# An antibody against the helix and strand of a thiamine-binding domain protein

A threonine sits near the end of a helix, just before the chain turns into a short loop and a strand. Its small side chain offers both a methyl group and a hydroxyl, and charged residues surround it. It marks the site studied here, on a thiamine-binding protein domain-containing protein from Methanomassiliicoccales.

Target sequence: MNVIAEFTIIPVGVGESISPYVAECLKIVRTSGLRHELTATCTIVEGELDEVMRTILECHRKVRSMSPRVVTSIRIDDREGESDAIERKVSSVEEKAR

Starting antibody Fv: VH: EVQLQESGPGLVKPSETLSLTCTVSGDFSRRLFRNWIRQPPGRALEWMGYINYQGETEYSLSLRSRITISRDTSKNQYSLRLSSVTAADTAMYYCALMGPGFSPKGYWGQGTTVTVSS VL: DIVLTQSPSSLSASVGDRVTITCRASESLSSDFYNYLHWFQQKPGKAPKLLIYLASKLHSGVPSRFSGSGSGTDFTLTISSLQPEDFATYYCQQVKDPPWTFGQGTKLEIK

Predicted starting complex, target first:
């Protein structure tokens, strides 16, 4: 089940700079192996649903460990047929590579 | 079946650049990262760096000023450049597909020895 | 950098022995879901081979006498009944945060 997710993680009560929090999230996303893009307003990840959600949760909990309050927004685009088509190609490649 | 093969010169002069290429045959998961790992004679494995599916790199801190890892997706290859080499860079060099991923797969090349000597 | 310290650095053992090798990390390798540590076996002149991934999961084709355990900073590789082909050097590697450092290795020799 291949999805595209957009998410933001906003620490609350940490002063003016969010750069340390963004840096920690980027480390997690970059090492997840998921296709990703950091935009000006959100982070986009693509992959199997459970892996995407685990990655987002790791980011959320990391920022929460550094901040007393965190607001995380997640939007998931999960489409029948399209997910199957992309998943079939990716799964075929992964099975052969494994 | 995935196979990796290192290629490049086995002898490099001090102060020059070490350059190796890893050729990958077969299909493999995007979650596997393209790594370079070296092992000096009789010593421990040393992780040098990786380049991921999207072209993002990470390097060991001790090598960061001298190392570049790049890829050629059209040829299913990735490369290592290590500048300003010294005798301390003499080692067996491995390319490897690995990562923290949830796949049980890890693939290594056979390794290639590089000697830094006049 | 996350430092991995293996114990012992070397040991001698006989075929049939139970062998335990430890790997201690300078910071936690755990997330809510995974322990980001791999174990490798390396024989002289050969590339390393993956044995255990994510601390406790057995890689395909690896004999069941190999097992891994641990969480946080402390991890263990166990060989339940040592076979002649198990005499090698063993490495742990952390894959939580780059640089993906290796331990210094544990050389397992025949007694």

Nothing was measured in a lab, so every structure and outcome here is a computed prediction. Antibody residues are numbered sequentially along each chain and prefixed H: for heavy or L: for light. Residues without a prefix belong to the target.

In the starting model, H:Phe33, L:Pro98 and L:Trp100 gathered around that threonine, Thr31. CDR-H2 reached Arg30 and the strand residues Arg35 and His36, while CDR-L1 lay along a second helix bearing Arg54, Glu58 and Arg61. A script chose the edits, and each variant was built on and compared with the incumbent, the best design so far.

## The second helix and the rim of the site

L:Phe33 to Arg was predicted to be harmful. In CDR-L1, the phenylalanine had rested against Arg54 and Leu57, and with arginine there the antibody could not be placed confidently. A positive charge is plausibly a poor neighbor for a leucine and another arginine.

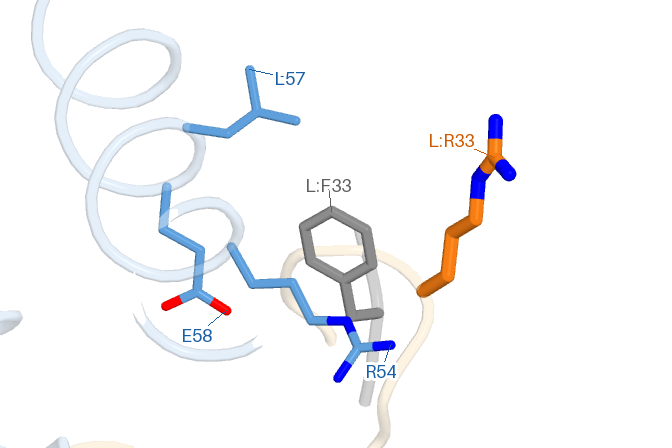
L:Phe33 to Arg near Arg54, Leu57 and Glu58, overlaid on the earlier pose, with the old side chain gray, the new one orange and target residues blue. Here and below, any dashes link polar atoms that lie close in one sampled model; only those that persist from model to model count as bonds in the text.

The pair H:Arg31 to Leu and H:Pro100 to Tyr was strongly disfavored by the calculation. The CDR-H1 arginine had grazed Gly33 and Glu51, and the CDR-H3 proline had brushed Thr31. The variant had no reliable pose. Losing a positive charge near Glu51 or putting a large ring in place of a rigid proline could each be responsible.

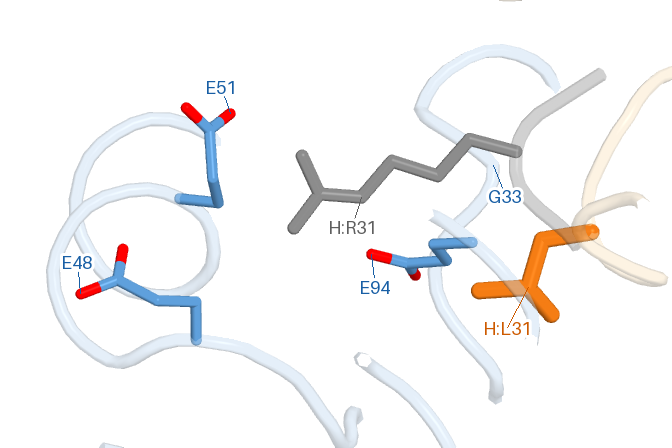
H:Arg31 to Leu, overlaid on the earlier pose, with Gly33, Glu48, Glu51 and Glu94.

## Around Thr31

H:Phe33 to Leu was predicted to be helpful and became the incumbent. The ring had covered Thr31 and Gly33, whereas leucine touched only Thr31. The antibody shifted, and H:Tyr50 settled against Thr31, hydrogen bonding to its side chain and backbone, while L:Ser31 lost its hydrogen bond to Glu58. The smaller side chain probably let the threonine meet a partner suited to both its polar and nonpolar sides.

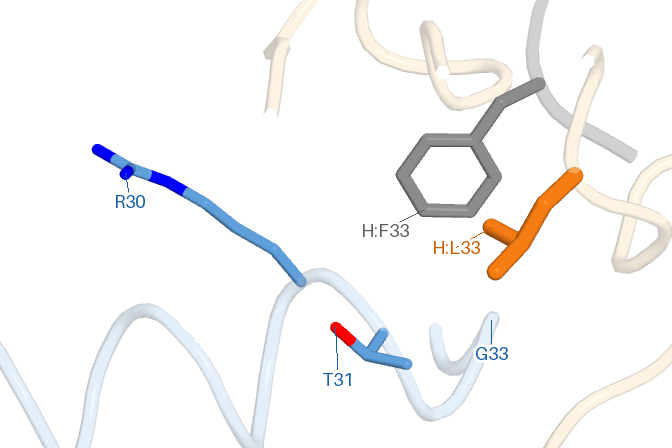
H:Phe33 to Leu beside Arg30, Thr31 and Gly33.

The calculation disfavored H:Ser103 to His. This CDR-H3 serine had no lasting target contact, and histidine added a hydrogen bond to Glu51. But the antibody moved and L:Pro98 came away from Thr31, so a bond at the edge may have cost packing at the center.

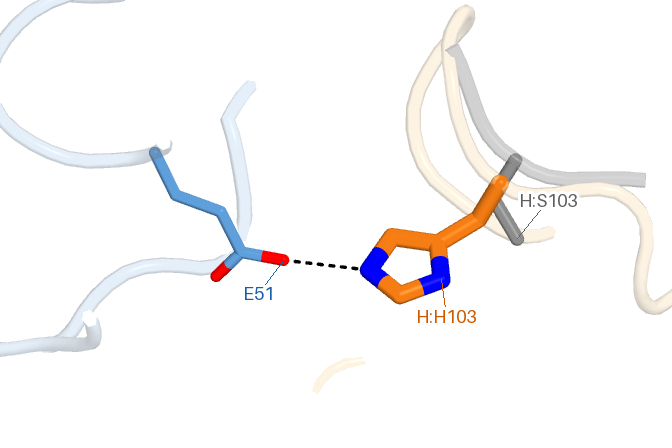
H:Ser103 to His, shown with Glu51.

## Polar contacts across the two helices

Together, H:Glu58 to Tyr and L:Tyr36 to Phe were predicted to be very harmful. H:Glu58, in CDR-H2, had lain against Lys27 and formed a salt bridge with Arg30. L:Tyr36 had hydrogen bonded to the target's own Glu58. The edits removed the charge and the hydroxyl behind those interactions, and no dependable pose emerged. Their separate costs are unknown.

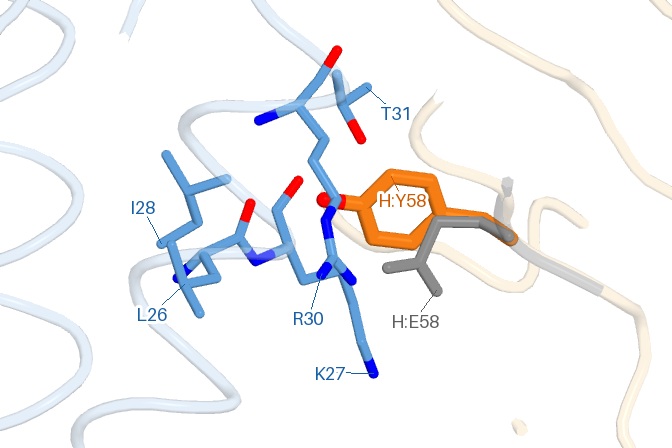
H:Glu58 to Tyr, overlaid on the earlier pose, near Lys27, Arg30 and Thr31.

A double edit in CDR-H3, H:Pro100 to Thr with H:Phe102 to Ile, was heavily disfavored. In the incumbent, the proline sat against Ser32 and the phenylalanine against Glu51. The variant's placement was uncertain. Both replacements branch close to the backbone and might have reshaped the loop, though neither was tested alone.

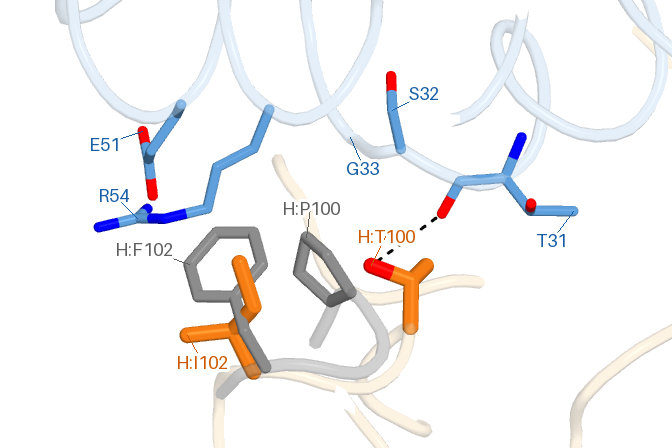
H:Pro100 to Thr and H:Phe102 to Ile, with Thr31, Ser32, Glu51 and Arg54.

Combining H:Tyr53 to Lys with L:Pro98 to Asn was also predicted to do great harm. The CDR-H2 tyrosine had leaned on Arg35 and hydrogen bonded to it, while the CDR-L3 proline touched Lys27 and Thr31. No convincing pose remained. Lysine could be repelled by Arg35, and asparagine offers less nonpolar surface than proline, so either edit could have hurt.

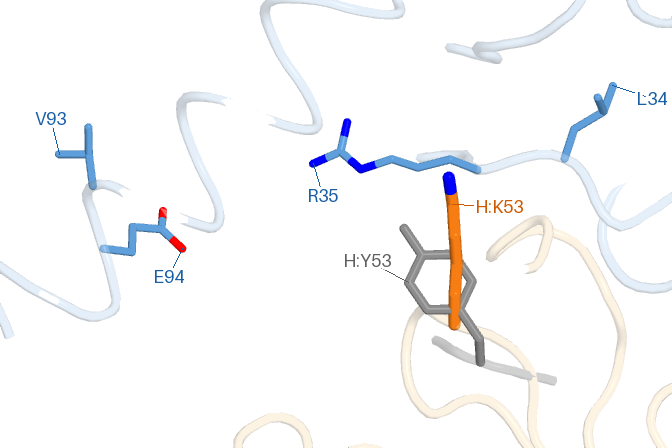
H:Tyr53 to Lys near Leu34, Arg35, Val93 and Glu94.

H:Gly101 to Arg was disfavored. Glycine had made no consistent contact from CDR-H3, and arginine reached Glu58 to form a salt bridge. The antibody shifted, however, and lost the hydrogen bonds from H:Tyr50 to Thr31 and from H:Arg31 to the Ser32 backbone. The new ion pair apparently did not repay that disruption.

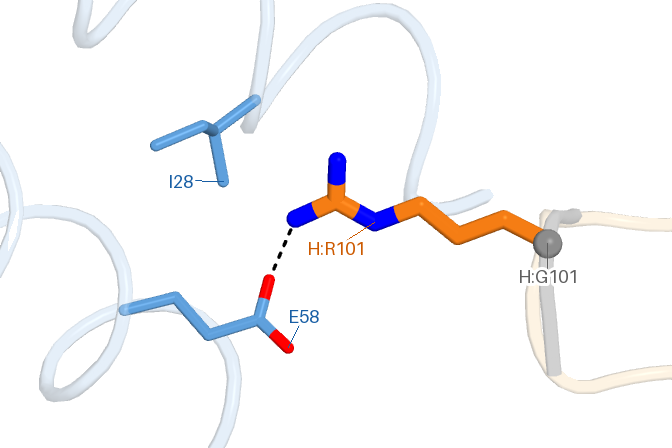
H:Gly101 to Arg with Ile28 and Glu58, the old binder overlaid on the new pose.

L:Tyr34 to Trp was predicted to be harmful. The CDR-L1 tyrosine had lain against Arg54, but tryptophan only skimmed it, and H:Arg31 again lost its hydrogen bond to Ser32. Aromatic rings often pair well with arginine, yet the larger one seemed to fit this spot less well.

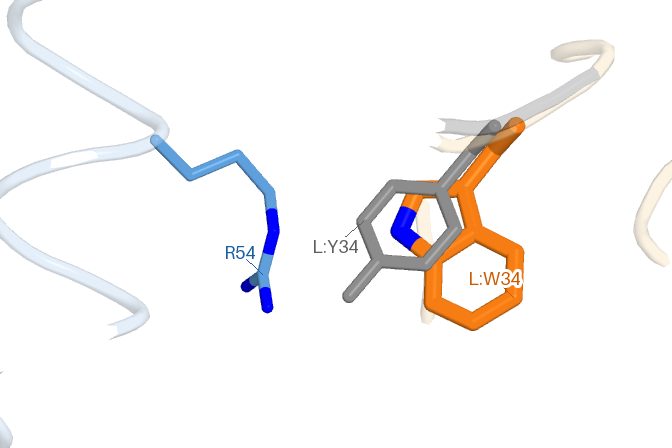
L:Tyr34 to Trp beside Arg54.

## Arg30, His36 and the light-chain loops

The calculation strongly disfavored H:Asp27 to Gly combined with H:Glu56 to Leu. The CDR-H1 aspartate had no regular target contact. The CDR-H2 glutamate had nestled against Arg30 and His36, with a salt bridge to the first and a hydrogen bond to the second. The variant could not be positioned reliably. Leucine can make neither bond, which makes it the likelier cause, although glycine might also have loosened CDR-H1.

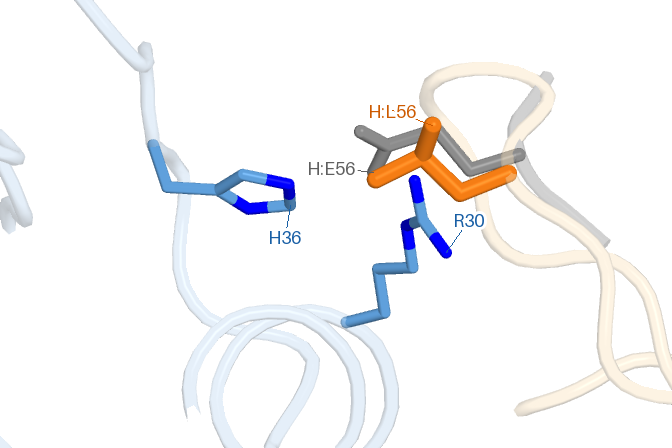
H:Glu56 to Leu, overlaid on the earlier pose, with Arg30 and His36.

On its own, L:Tyr36 to Trp was predicted to be severely harmful. Tyrosine had offered its hydroxyl to Glu58, and with tryptophan the model found no trustworthy arrangement. Both replacements tried here lacked that hydroxyl, but tryptophan's bulk may also have crowded the loop.

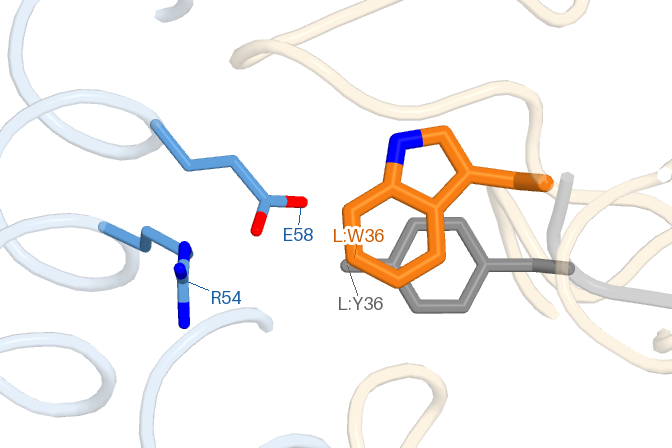
L:Tyr36 to Trp near Arg54 and Glu58.

L:Pro98 to Phe was sharply disfavored too. Proline had fitted against Lys27 and Thr31, whereas phenylalanine left the pose in doubt. The space between CDR-L3 and this helix may be too tight for an aromatic ring.

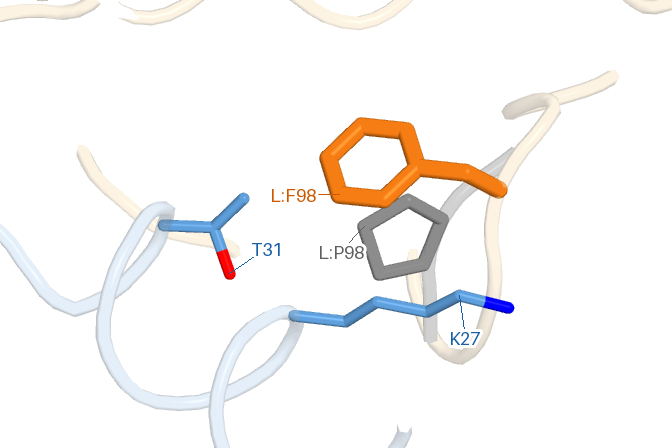
L:Pro98 to Phe facing Lys27 and Thr31.

## The loop and strand at Leu34 and Arg35

H:Tyr53 to Phe was favored by the calculation and was carried forward. Removing the hydroxyl ended the hydrogen bond to Arg35, but the ring stayed against that residue and now also met Leu34. This suggests that the position benefits more from a flat nonpolar surface than from a polar tip.

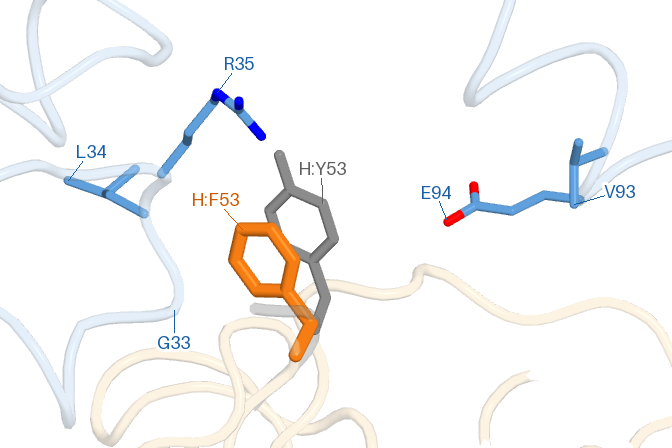
H:Tyr53 to Phe beside Gly33, Leu34 and Arg35.

## Arg54, Glu51 and the helix at Lys27

L:Tyr34 to Arg, paired with L:Pro98 to Gly, was predicted to be very harmful. Like the tyrosine before it, the arginine touched Arg54, but it brought positive charges together. Glycine kept only a faint touch on Thr31 and none on Lys27. L:Asp32 gained contact and a salt bridge with Arg54, while L:Phe33 left Arg54 and Leu57, and L:Tyr36 lost its bond to Glu58. Repulsion and lost packing are both plausible causes.

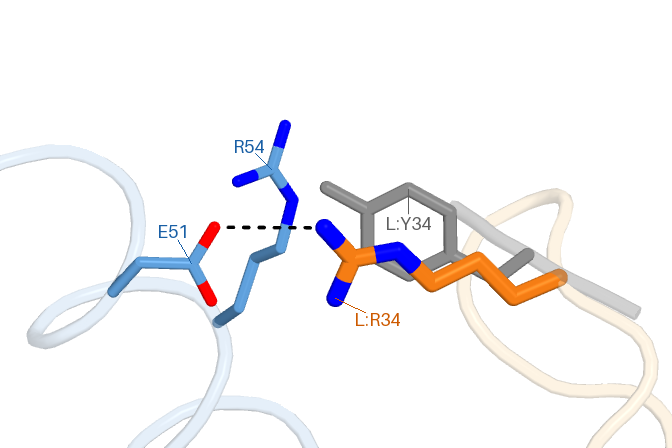
L:Tyr34 to Arg near Glu51 and Arg54.

H:Phe102 to Arg together with L:Pro98 to Val was predicted to be helpful, and this variant took over as the incumbent. Where phenylalanine had merely rested on Glu51, arginine formed a salt bridge with it, and also lay against Arg54 despite their shared charge. Valine preserved proline's contacts with Lys27 and Thr31, as a compact nonpolar residue might. The salt bridge is an attractive explanation, but neither edit was isolated.

Here too, L:Phe33 left Arg54 and Leu57, and L:Tyr36 lost its bond to Glu58. Those contacts were evidently dispensable in this design, so their loss alone may not explain the earlier results in CDR-L1.

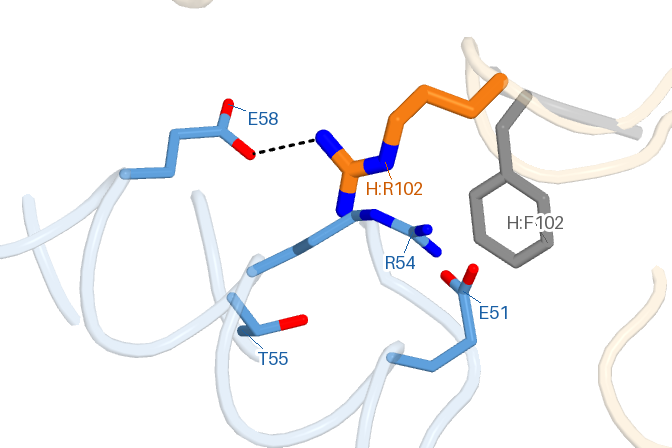
H:Phe102 to Arg with Glu51, Arg54, Thr55 and Glu58.

## Glu58 and the Arg30 backbone

Tried on the new incumbent, H:Gly101 to Arg was again disfavored. Unlike glycine, the arginine touched Thr31 and formed a salt bridge with Glu58. Meanwhile, L:Asp32 came close to the similarly charged Glu58, and H:Arg31 lost its hold on Ser32, Leu34 and Glu51. In both settings, a long side chain here seemed to unseat existing contacts.

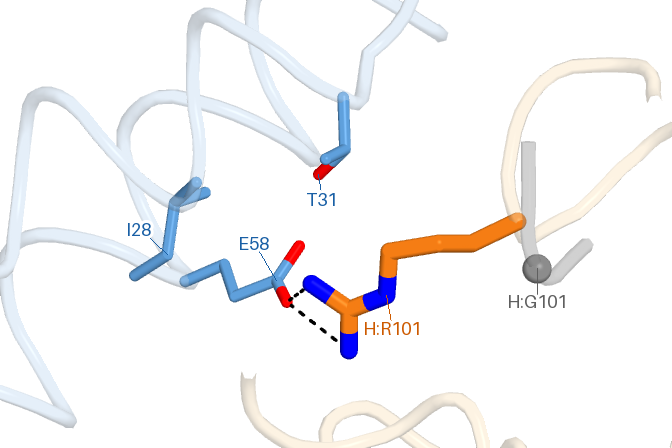
H:Gly101 to Arg near Ile28, Thr31 and Glu58.

H:Asn52 to Arg was predicted to cause substantial harm. The CDR-H2 asparagine had hydrogen bonded to the backbone of Arg30. Arginine instead pressed against that positively charged residue, and the antibody adopted a different pose. Extra length and charge probably spoiled a close approach that suited a short, neutral amide.

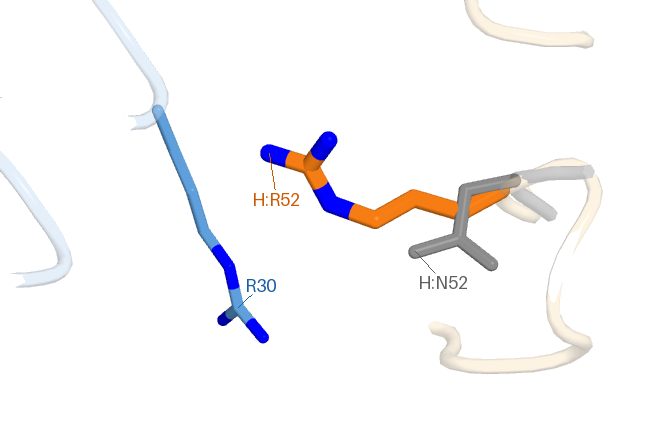
H:Asn52 to Arg with Arg30, the old binder overlaid on the new pose.

## Within CDR-L1

L:Asn35 to Ser was predicted to be harmless, with essentially no change, and the incumbent stayed. Neither side chain made sustained contact with the target, which fits the neutral result.

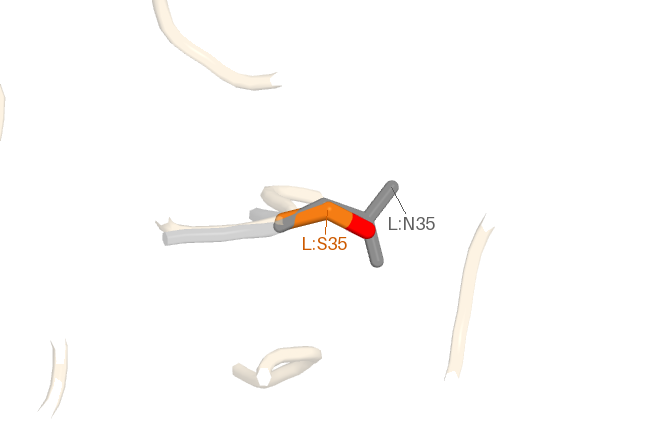
L:Asn35 to Ser, the old binder overlaid on the new pose, with no target residue close enough to draw.

## What the predictions favor at this site

The best design carried H:Phe33 to Leu, H:Tyr53 to Phe, H:Phe102 to Arg and L:Pro98 to Val. The calculation favored it over the start by a large margin, though its modelled interface was only moderately confident.

Final antibody Fv: VH: EVQLQESGPGLVKPSETLSLTCTVSGDFSRRLLRNWIRQPPGRALEWMGYINFQGETEYSLSLRSRITISRDTSKNQYSLRLSSVTAADTAMYYCALMGPGRSPKGYWGQGTTVTVSS VL: DIVLTQSPSSLSASVGDRVTITCRASESLSSDFYNYLHWFQQKPGKAPKLLIYLASKLHSGVPSRFSGSGSGTDFTLTISSLQPEDFATYYCQQVKDVPWTFGQGTKLEIK

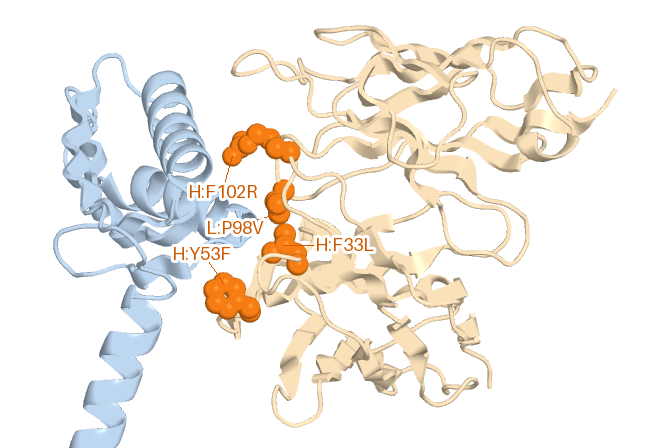
The final complex, with the target pale blue, the binder pale orange and side chains that differ from the start as orange spheres.

The predictions favor a close fit around Thr31, with compact nonpolar side chains at H:33 and L:98, H:Trp100's counterpart on the light chain, L:Trp100, alongside them, and H:Tyr50 supplying hydrogen bonds. At Arg30, the best model used a short amide, H:Asn52, for the backbone and the acids H:Glu56 and H:Glu58 for the charge, although those acids were only tested in paired edits. Along the loop and strand, a plain aromatic ring at H:53 suited Leu34 and Arg35, while H:Gln54 and H:Glu56 hydrogen bonded to His36.

On the second helix, the favored design met Glu51 with H:Arg31 and H:Arg102, and Arg61 with L:Asp32. H:Arg31 also held the Ser32 backbone, a bond lost in several disfavored variants.

The calculations argue against large rings at L:98, tryptophan at L:34 or L:36, and arginine at H:52, H:101 or L:33. They also caution against reaching for a new bond to Glu51 or Glu58 when it loosens the contacts around Thr31 and Ser32.